Side-chain changes in a nanobody modelled against a Blautia YCII-related protein

The surface that the nanobody came to cover was made up of helical segments, adjoining loops and a small piece of strand, with acidic side chains interspersed among aromatic and aliphatic ones. It belonged to a YCII-related domain-containing protein from Blautia, of which the sequence used may represent a single domain. All structures and changes in binding described here were computational predictions, and none was checked by experiment.

Target sequence: MKYVLIFSDGESIEAETCETRKEAHEKMVKSYEKYYPEDQNETWADMSYLGEESALLYLNGDGTCCWSIYAV

Starting nanobody (VHH, 123 residues): QVQLVETGGGLVQAGGSLRLSCAASGSLDNIDFMGWFRQAPGKEREFVATIRMSTGIKYYADSVKGRFTISRDNGKNMVYLQMHSLKPEDTAIYYCAASERPEYSDVDDFDYWGQGTQVTVSS

Residues were numbered sequentially along each chain, without an antibody numbering scheme. In each trial, a script made substitutions in the best design so far, called the parent, and the variant was compared with that parent. The starting design could not be placed on the target with confidence.

The first trial introduced Y104E in CDR3, and recognition of the target was predicted to improve. The starting design offered no reliable contacts for Tyr104, whereas the variant settled into a pose in which Glu104 formed a hydrogen bond to His25, on a target helix. A carboxylate is a reasonable partner for histidine, although without an earlier pose the gain could not be assigned to that bond alone. This variant became the parent.

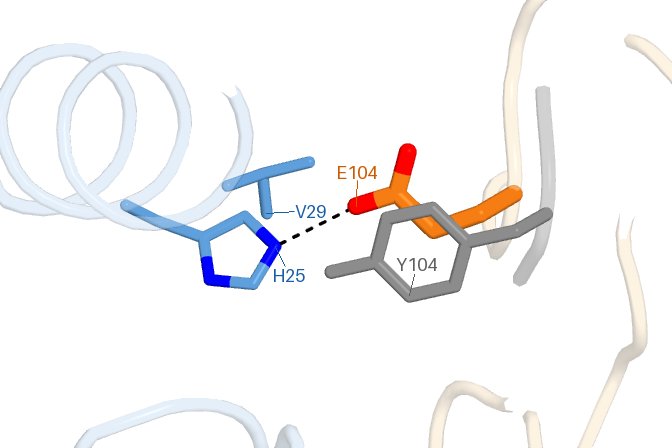
Y104E is shown near target His25 and Val29, with the old side chain in gray, the new one in orange and target residues in blue. Each close-up shows one of several predicted models, with close polar atoms joined by dashes; the text goes by what most predictions agree on, which may be fewer bonds.

For I57P, in CDR2, the computed verdict was far worse binding. Ile57 of the parent packed against target Tyr32, Glu33 and Tyr36, and with proline no dependable pose remained. Proline has less reach than isoleucine and constrains the backbone, and either property may have disturbed the fit. The parent was retained.

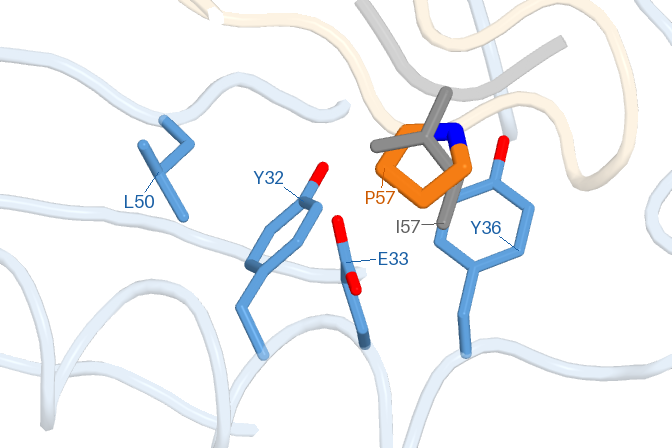
I57P is shown with target Tyr32, Glu33, Tyr36 and Leu50.

The I57V+Y59P form of the binder was predicted to grip the target far less tightly and was discarded. Besides the packing of Ile57, the parent had a hydrogen bond from its Tyr59, also in CDR2, to target Glu33, while the same tyrosine lay against target Leu50. Valine shortened one side chain and proline removed the ring and hydroxyl of the other. The variant could not be positioned reliably, and the two effects could not be separated.

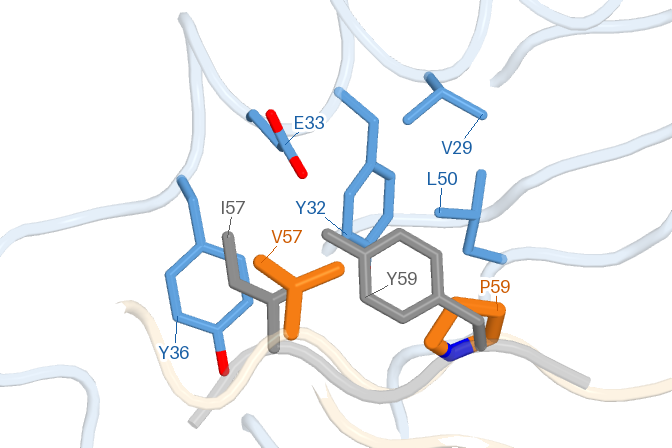
I57V+Y59P is shown with target Val29, Tyr32, Glu33, Tyr36 and Leu50.

Modelled binding after R52Y deteriorated sharply, leaving the parent in place. Arg52 in CDR2 had only grazed target Glu33, so its direct contact hardly explained why the tyrosine variant lacked a convincing pose. A positive charge near this acidic surface may have mattered more than the slight contact suggested.

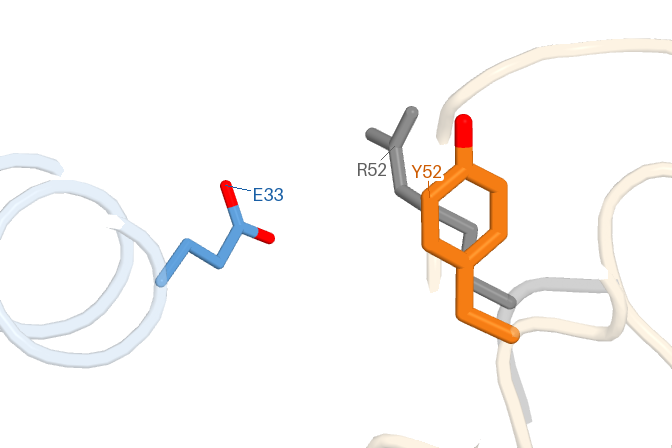
R52Y is shown with target Glu33.

The predicted affinity of the I57Y+Y59I variant decreased greatly, and it too was set aside. Exchanging the two side chains preserved the composition of the loop but yielded no trustworthy pose. Tyrosine may have been too bulky where the binder's Ile57 had met target Tyr32 and Tyr36, and isoleucine at position 59 could not hydrogen-bond to target Glu33 through its side chain.

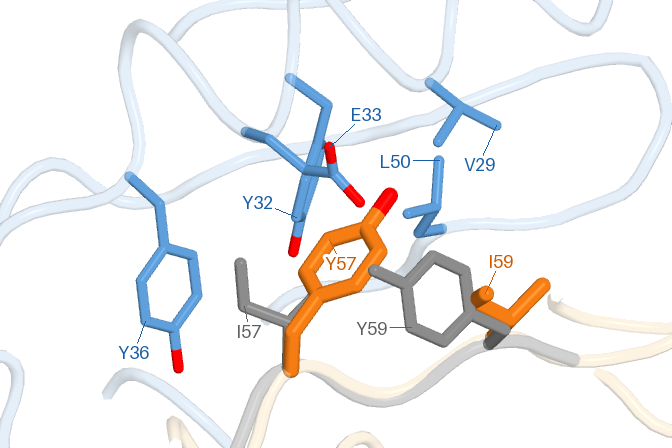
I57Y+Y59I, laid onto the parent's pose, is shown with target Val29, Tyr32, Glu33, Tyr36 and Leu50.

With K58R in CDR2, recognition of the target was expected to improve greatly. Lys58 already formed salt bridges with target Glu42 and Asp46, both helical residues. Arg58 kept these and also packed against target Ala45. Its broad, flat guanidinium group probably spanned the carboxylates better while covering the small nonpolar side chain beside them. A backbone hydrogen bond between binder Ala61 and target Tyr49 was lost, evidently at a tolerable cost, and the variant became the new parent.

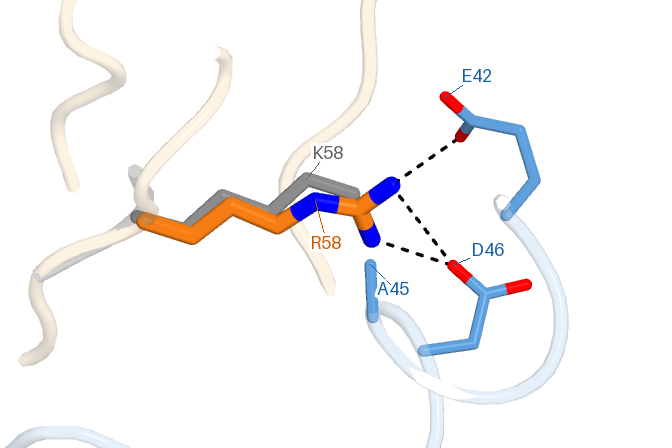
K58R is shown with target Glu42, Ala45 and Asp46.

For R58V, the prediction was much weaker binding, so arginine was kept. Valine is short and uncharged and could not replace the salt bridges to target Glu42 and Asp46, and no reliable pose emerged. Taken with the lysine result, this suggested that the site required a long, positively charged side chain, for which possible nonpolar contact with target Ala45 was no substitute.

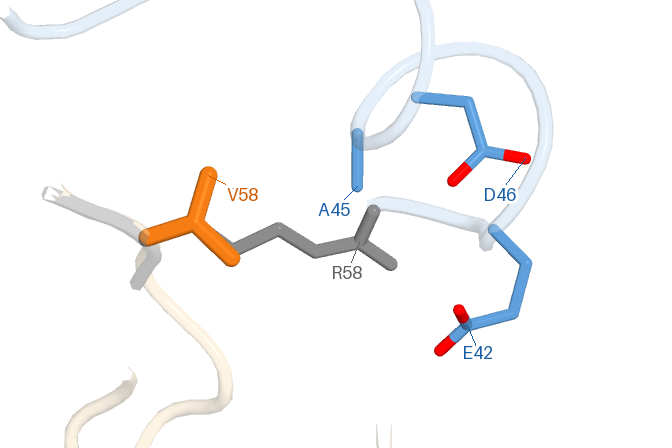
R58V, laid onto the parent's pose, is shown with target Glu42, Ala45 and Asp46.

The D109A form was computed to hold the target about as tightly as the parent and was not adopted. Neither Asp109 nor Ala109, in CDR3, made a persistent contact with the target. Removing a negative charge away from the interface apparently offered little, even against an acidic partner.

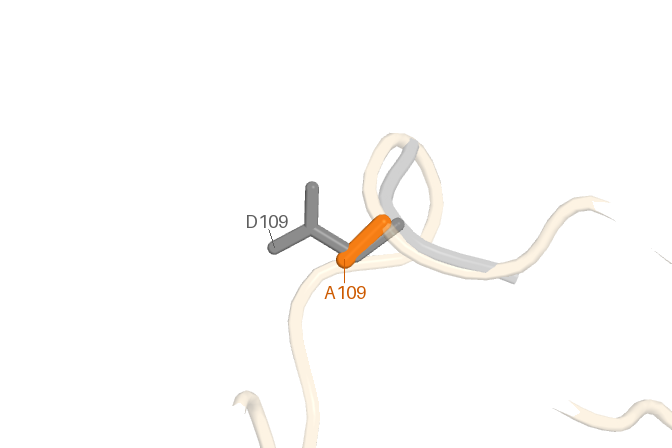
D109A is shown with no target residue close enough to be drawn.

After R58K+Y59D, predicted binding deteriorated severely, and the parent stood. The contacts of binder Arg58 with target Glu42, Ala45 and Asp46, and of binder Tyr59 with target Glu33 and Leu50, gave way to an uncertain placement. Lys58 had supported a pose in the previous parent, which implicated Asp59 in its loss. Aspartate removed the aromatic ring and probably brought a repelling charge toward target Glu33.

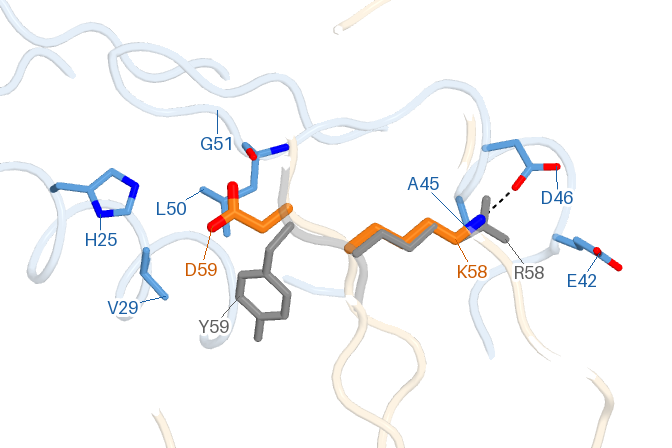
R58K+Y59D is shown with target His25, Val29, Glu42, Ala45, Asp46, Leu50 and Gly51.

The T55S variant's computed affinity was roughly maintained, and the parent was left unchanged. Threonine and serine at this CDR2 position both merely brushed target Tyr36, so the methyl group that distinguishes them seemed to contribute little.

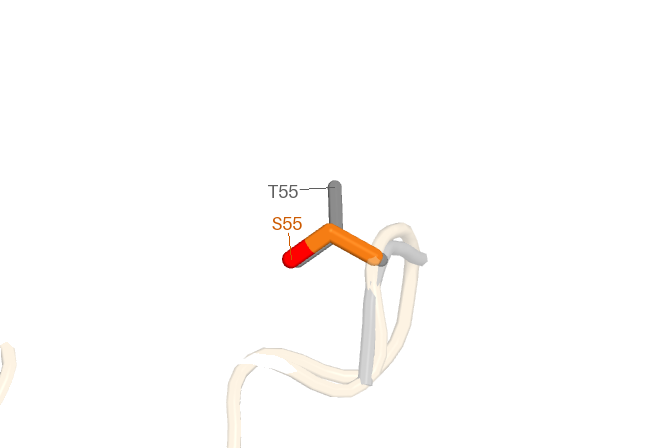
T55S is shown with no target residue close enough to be drawn.

When T55S+E104Y was made, recognition of the target was predicted to improve. Ser55 again made only marginal contact with target Tyr36. Glu104, in this parent, only skimmed target His25 and Val29, whereas the restored Tyr104 hydrogen-bonded to His25 and packed against Val29. Because T55S alone had been neutral, the tyrosine was the likelier source of the gain, its hydroxyl and ring suiting this partly polar, partly nonpolar patch. The reversal of the first trial suggested that the preference at position 104 depended on the rest of the binder, which now included Arg58. Both substitutions were carried forward.

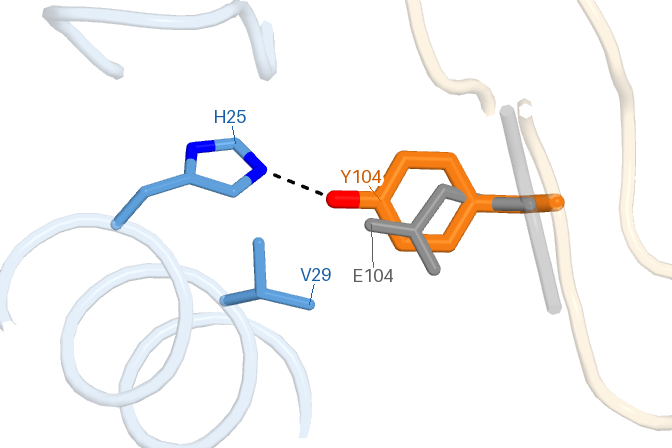
E104Y is shown with target His25 and Val29.

For I57E+Y59L, the computed verdict was a large loss of binding, and the pair was rejected. No credible pose was found. Glutamate put a negative charge where the binder's Ile57 had packed against target Tyr32, Glu33 and Tyr36, and leucine lacked the hydroxyl through which Tyr59 had engaged Glu33. Either could have been responsible.

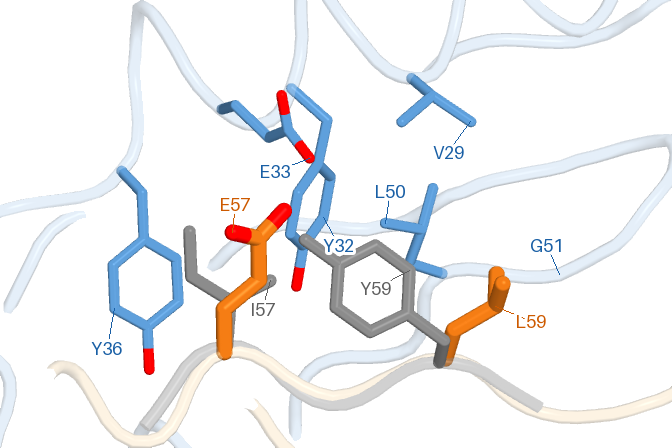
I57E+Y59L, laid onto the parent's pose, is shown with target Val29, Tyr32, Glu33, Tyr36, Leu50 and Gly51.

The Y59K form was predicted to grip the target much less tightly and was not kept. It did retain a pose, in which Lys59 still lay against target Leu50 but hydrogen-bonded to target His25 in place of Glu33. A backbone hydrogen bond also appeared between binder Asp62 and target Glu52. These new contacts did not compensate, suggesting that the rigid ring of tyrosine, with its hydroxyl directed at Glu33, fitted better than a flexible cation.

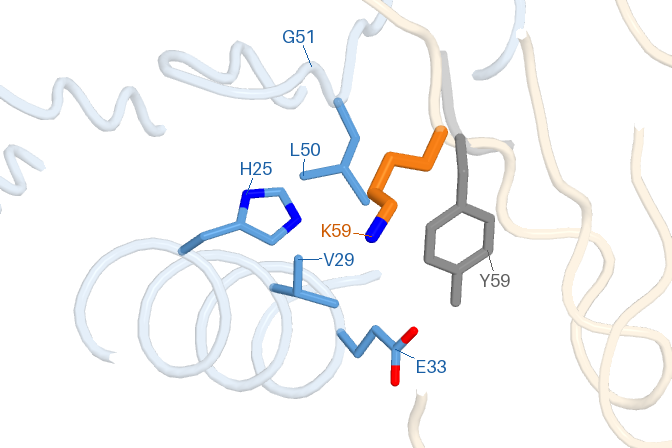
Y59K is shown with target His25, Val29, Glu33, Leu50 and Gly51.

Modelled binding after D109A, now made in the parent carrying Ser55 and Tyr104, remained comparable. Once more, neither side chain engaged the target consistently, and Asp109 was retained.

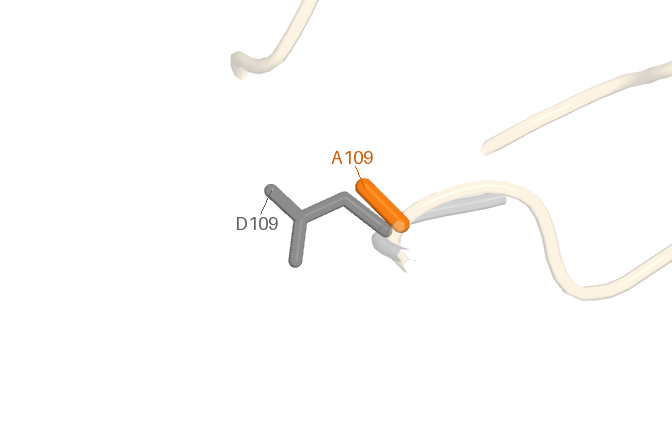
D109A is shown in this parent, with no target residue near enough to be drawn.

The expected affinity of the G56L variant fell steeply, and glycine was kept. Gly56 in CDR2 had made only slight contact with target Tyr36, yet leucine left the binder without a reliable pose. The contacts alone did not explain this. There may have been no room for a side chain, or the loop may have needed a backbone conformation that glycine adopts most easily.

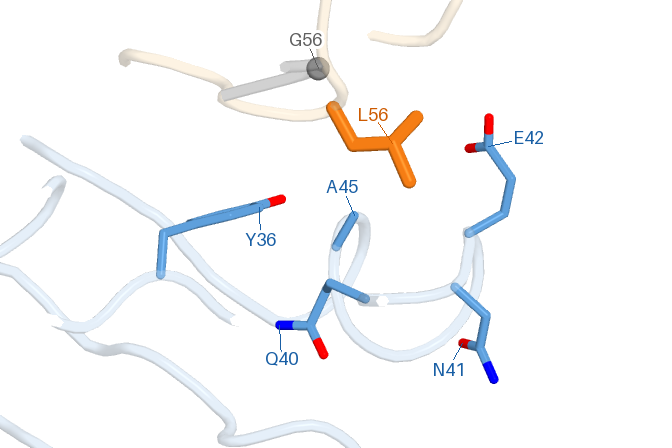
G56L is shown with target Tyr36, Gln40, Asn41, Glu42 and Ala45.

With I57L+Y59R, recognition of the target was predicted to deteriorate greatly, and the parent was retained. Leucine preserved the nonpolar character of Ile57, and arginine might in principle have paired with target Glu33 in place of Tyr59, but the variant could not be placed with confidence. Altered branching at position 57, loss of the ring against target Leu50, or both may have been the cause.

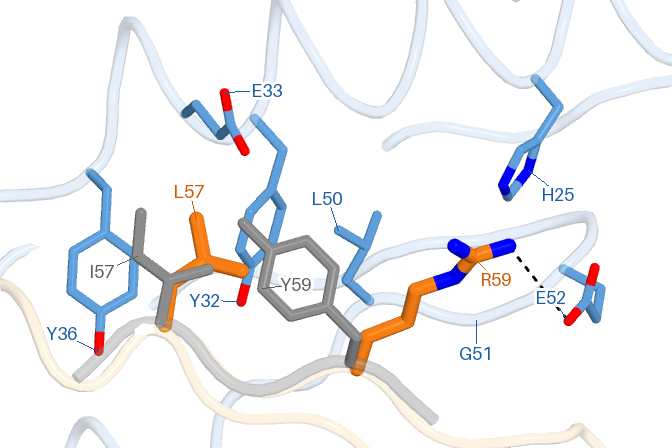
I57L+Y59R is shown with target His25, Tyr32, Glu33, Tyr36, Leu50, Gly51 and Glu52.

The best design overall was therefore the parent produced by T55S+E104Y. Since position 104 had returned to tyrosine, it differed from the start only by T55S+K58R. It had a confidently modelled interface and was predicted to bind far better than the starting design.

Final nanobody: QVQLVETGGGLVQAGGSLRLSCAASGSLDNIDFMGWFRQAPGKEREFVATIRMSSGIRYYADSVKGRFTISRDNGKNMVYLQMHSLKPEDTAIYYCAASERPEYSDVDDFDYWGQGTQVTVSS

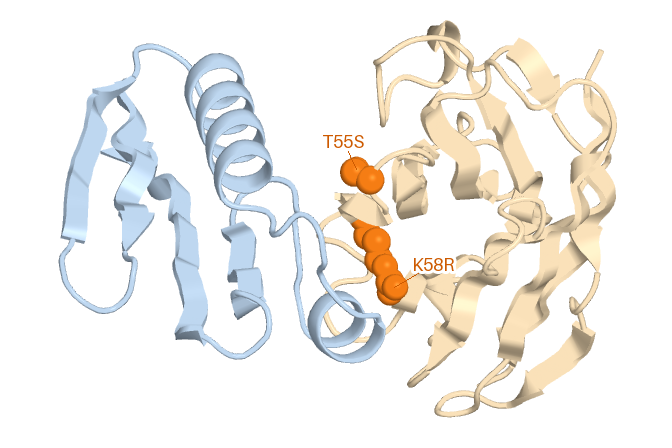
The whole final complex is shown with the target in pale blue, the binder in pale orange and the side chains that differ from the start as orange spheres.

The predictions favored an interface centered on CDR2. Binder position 58 called for a long cation, preferably arginine, to pair with target Glu42 and Asp46 and cover Ala45. Position 59 favored tyrosine, bonded to target Glu33 and resting on Leu50, while Arg52 formed a salt bridge with that same glutamate in the final model. Isoleucine at position 57 suited target Tyr32, Glu33 and Tyr36, although only proline was tested there on its own. In CDR3, tyrosine at position 104 was preferred against target His25 and Val29 once Arg58 was present.

The binder's framework supplied further contacts that no trial varied. Tyr60 packed on target Tyr49 and shared a backbone hydrogen bond with Leu50, and Lys65 lay against target Tyr49 and hydrogen-bonded to Ser54. Binder Asp62 hydrogen-bonded to target Tyr49 and to the backbone of Glu52 and Glu53, and packed against Glu52, despite the nearby like charges. The small changes tried at binder positions 55 and 109 made little computed difference. The predictions argued against removing the positive charge at 52 or 58, adding bulk at Gly56, putting proline at 57 or replacing Tyr59, and they gave no support to acidic side chains facing target Glu33.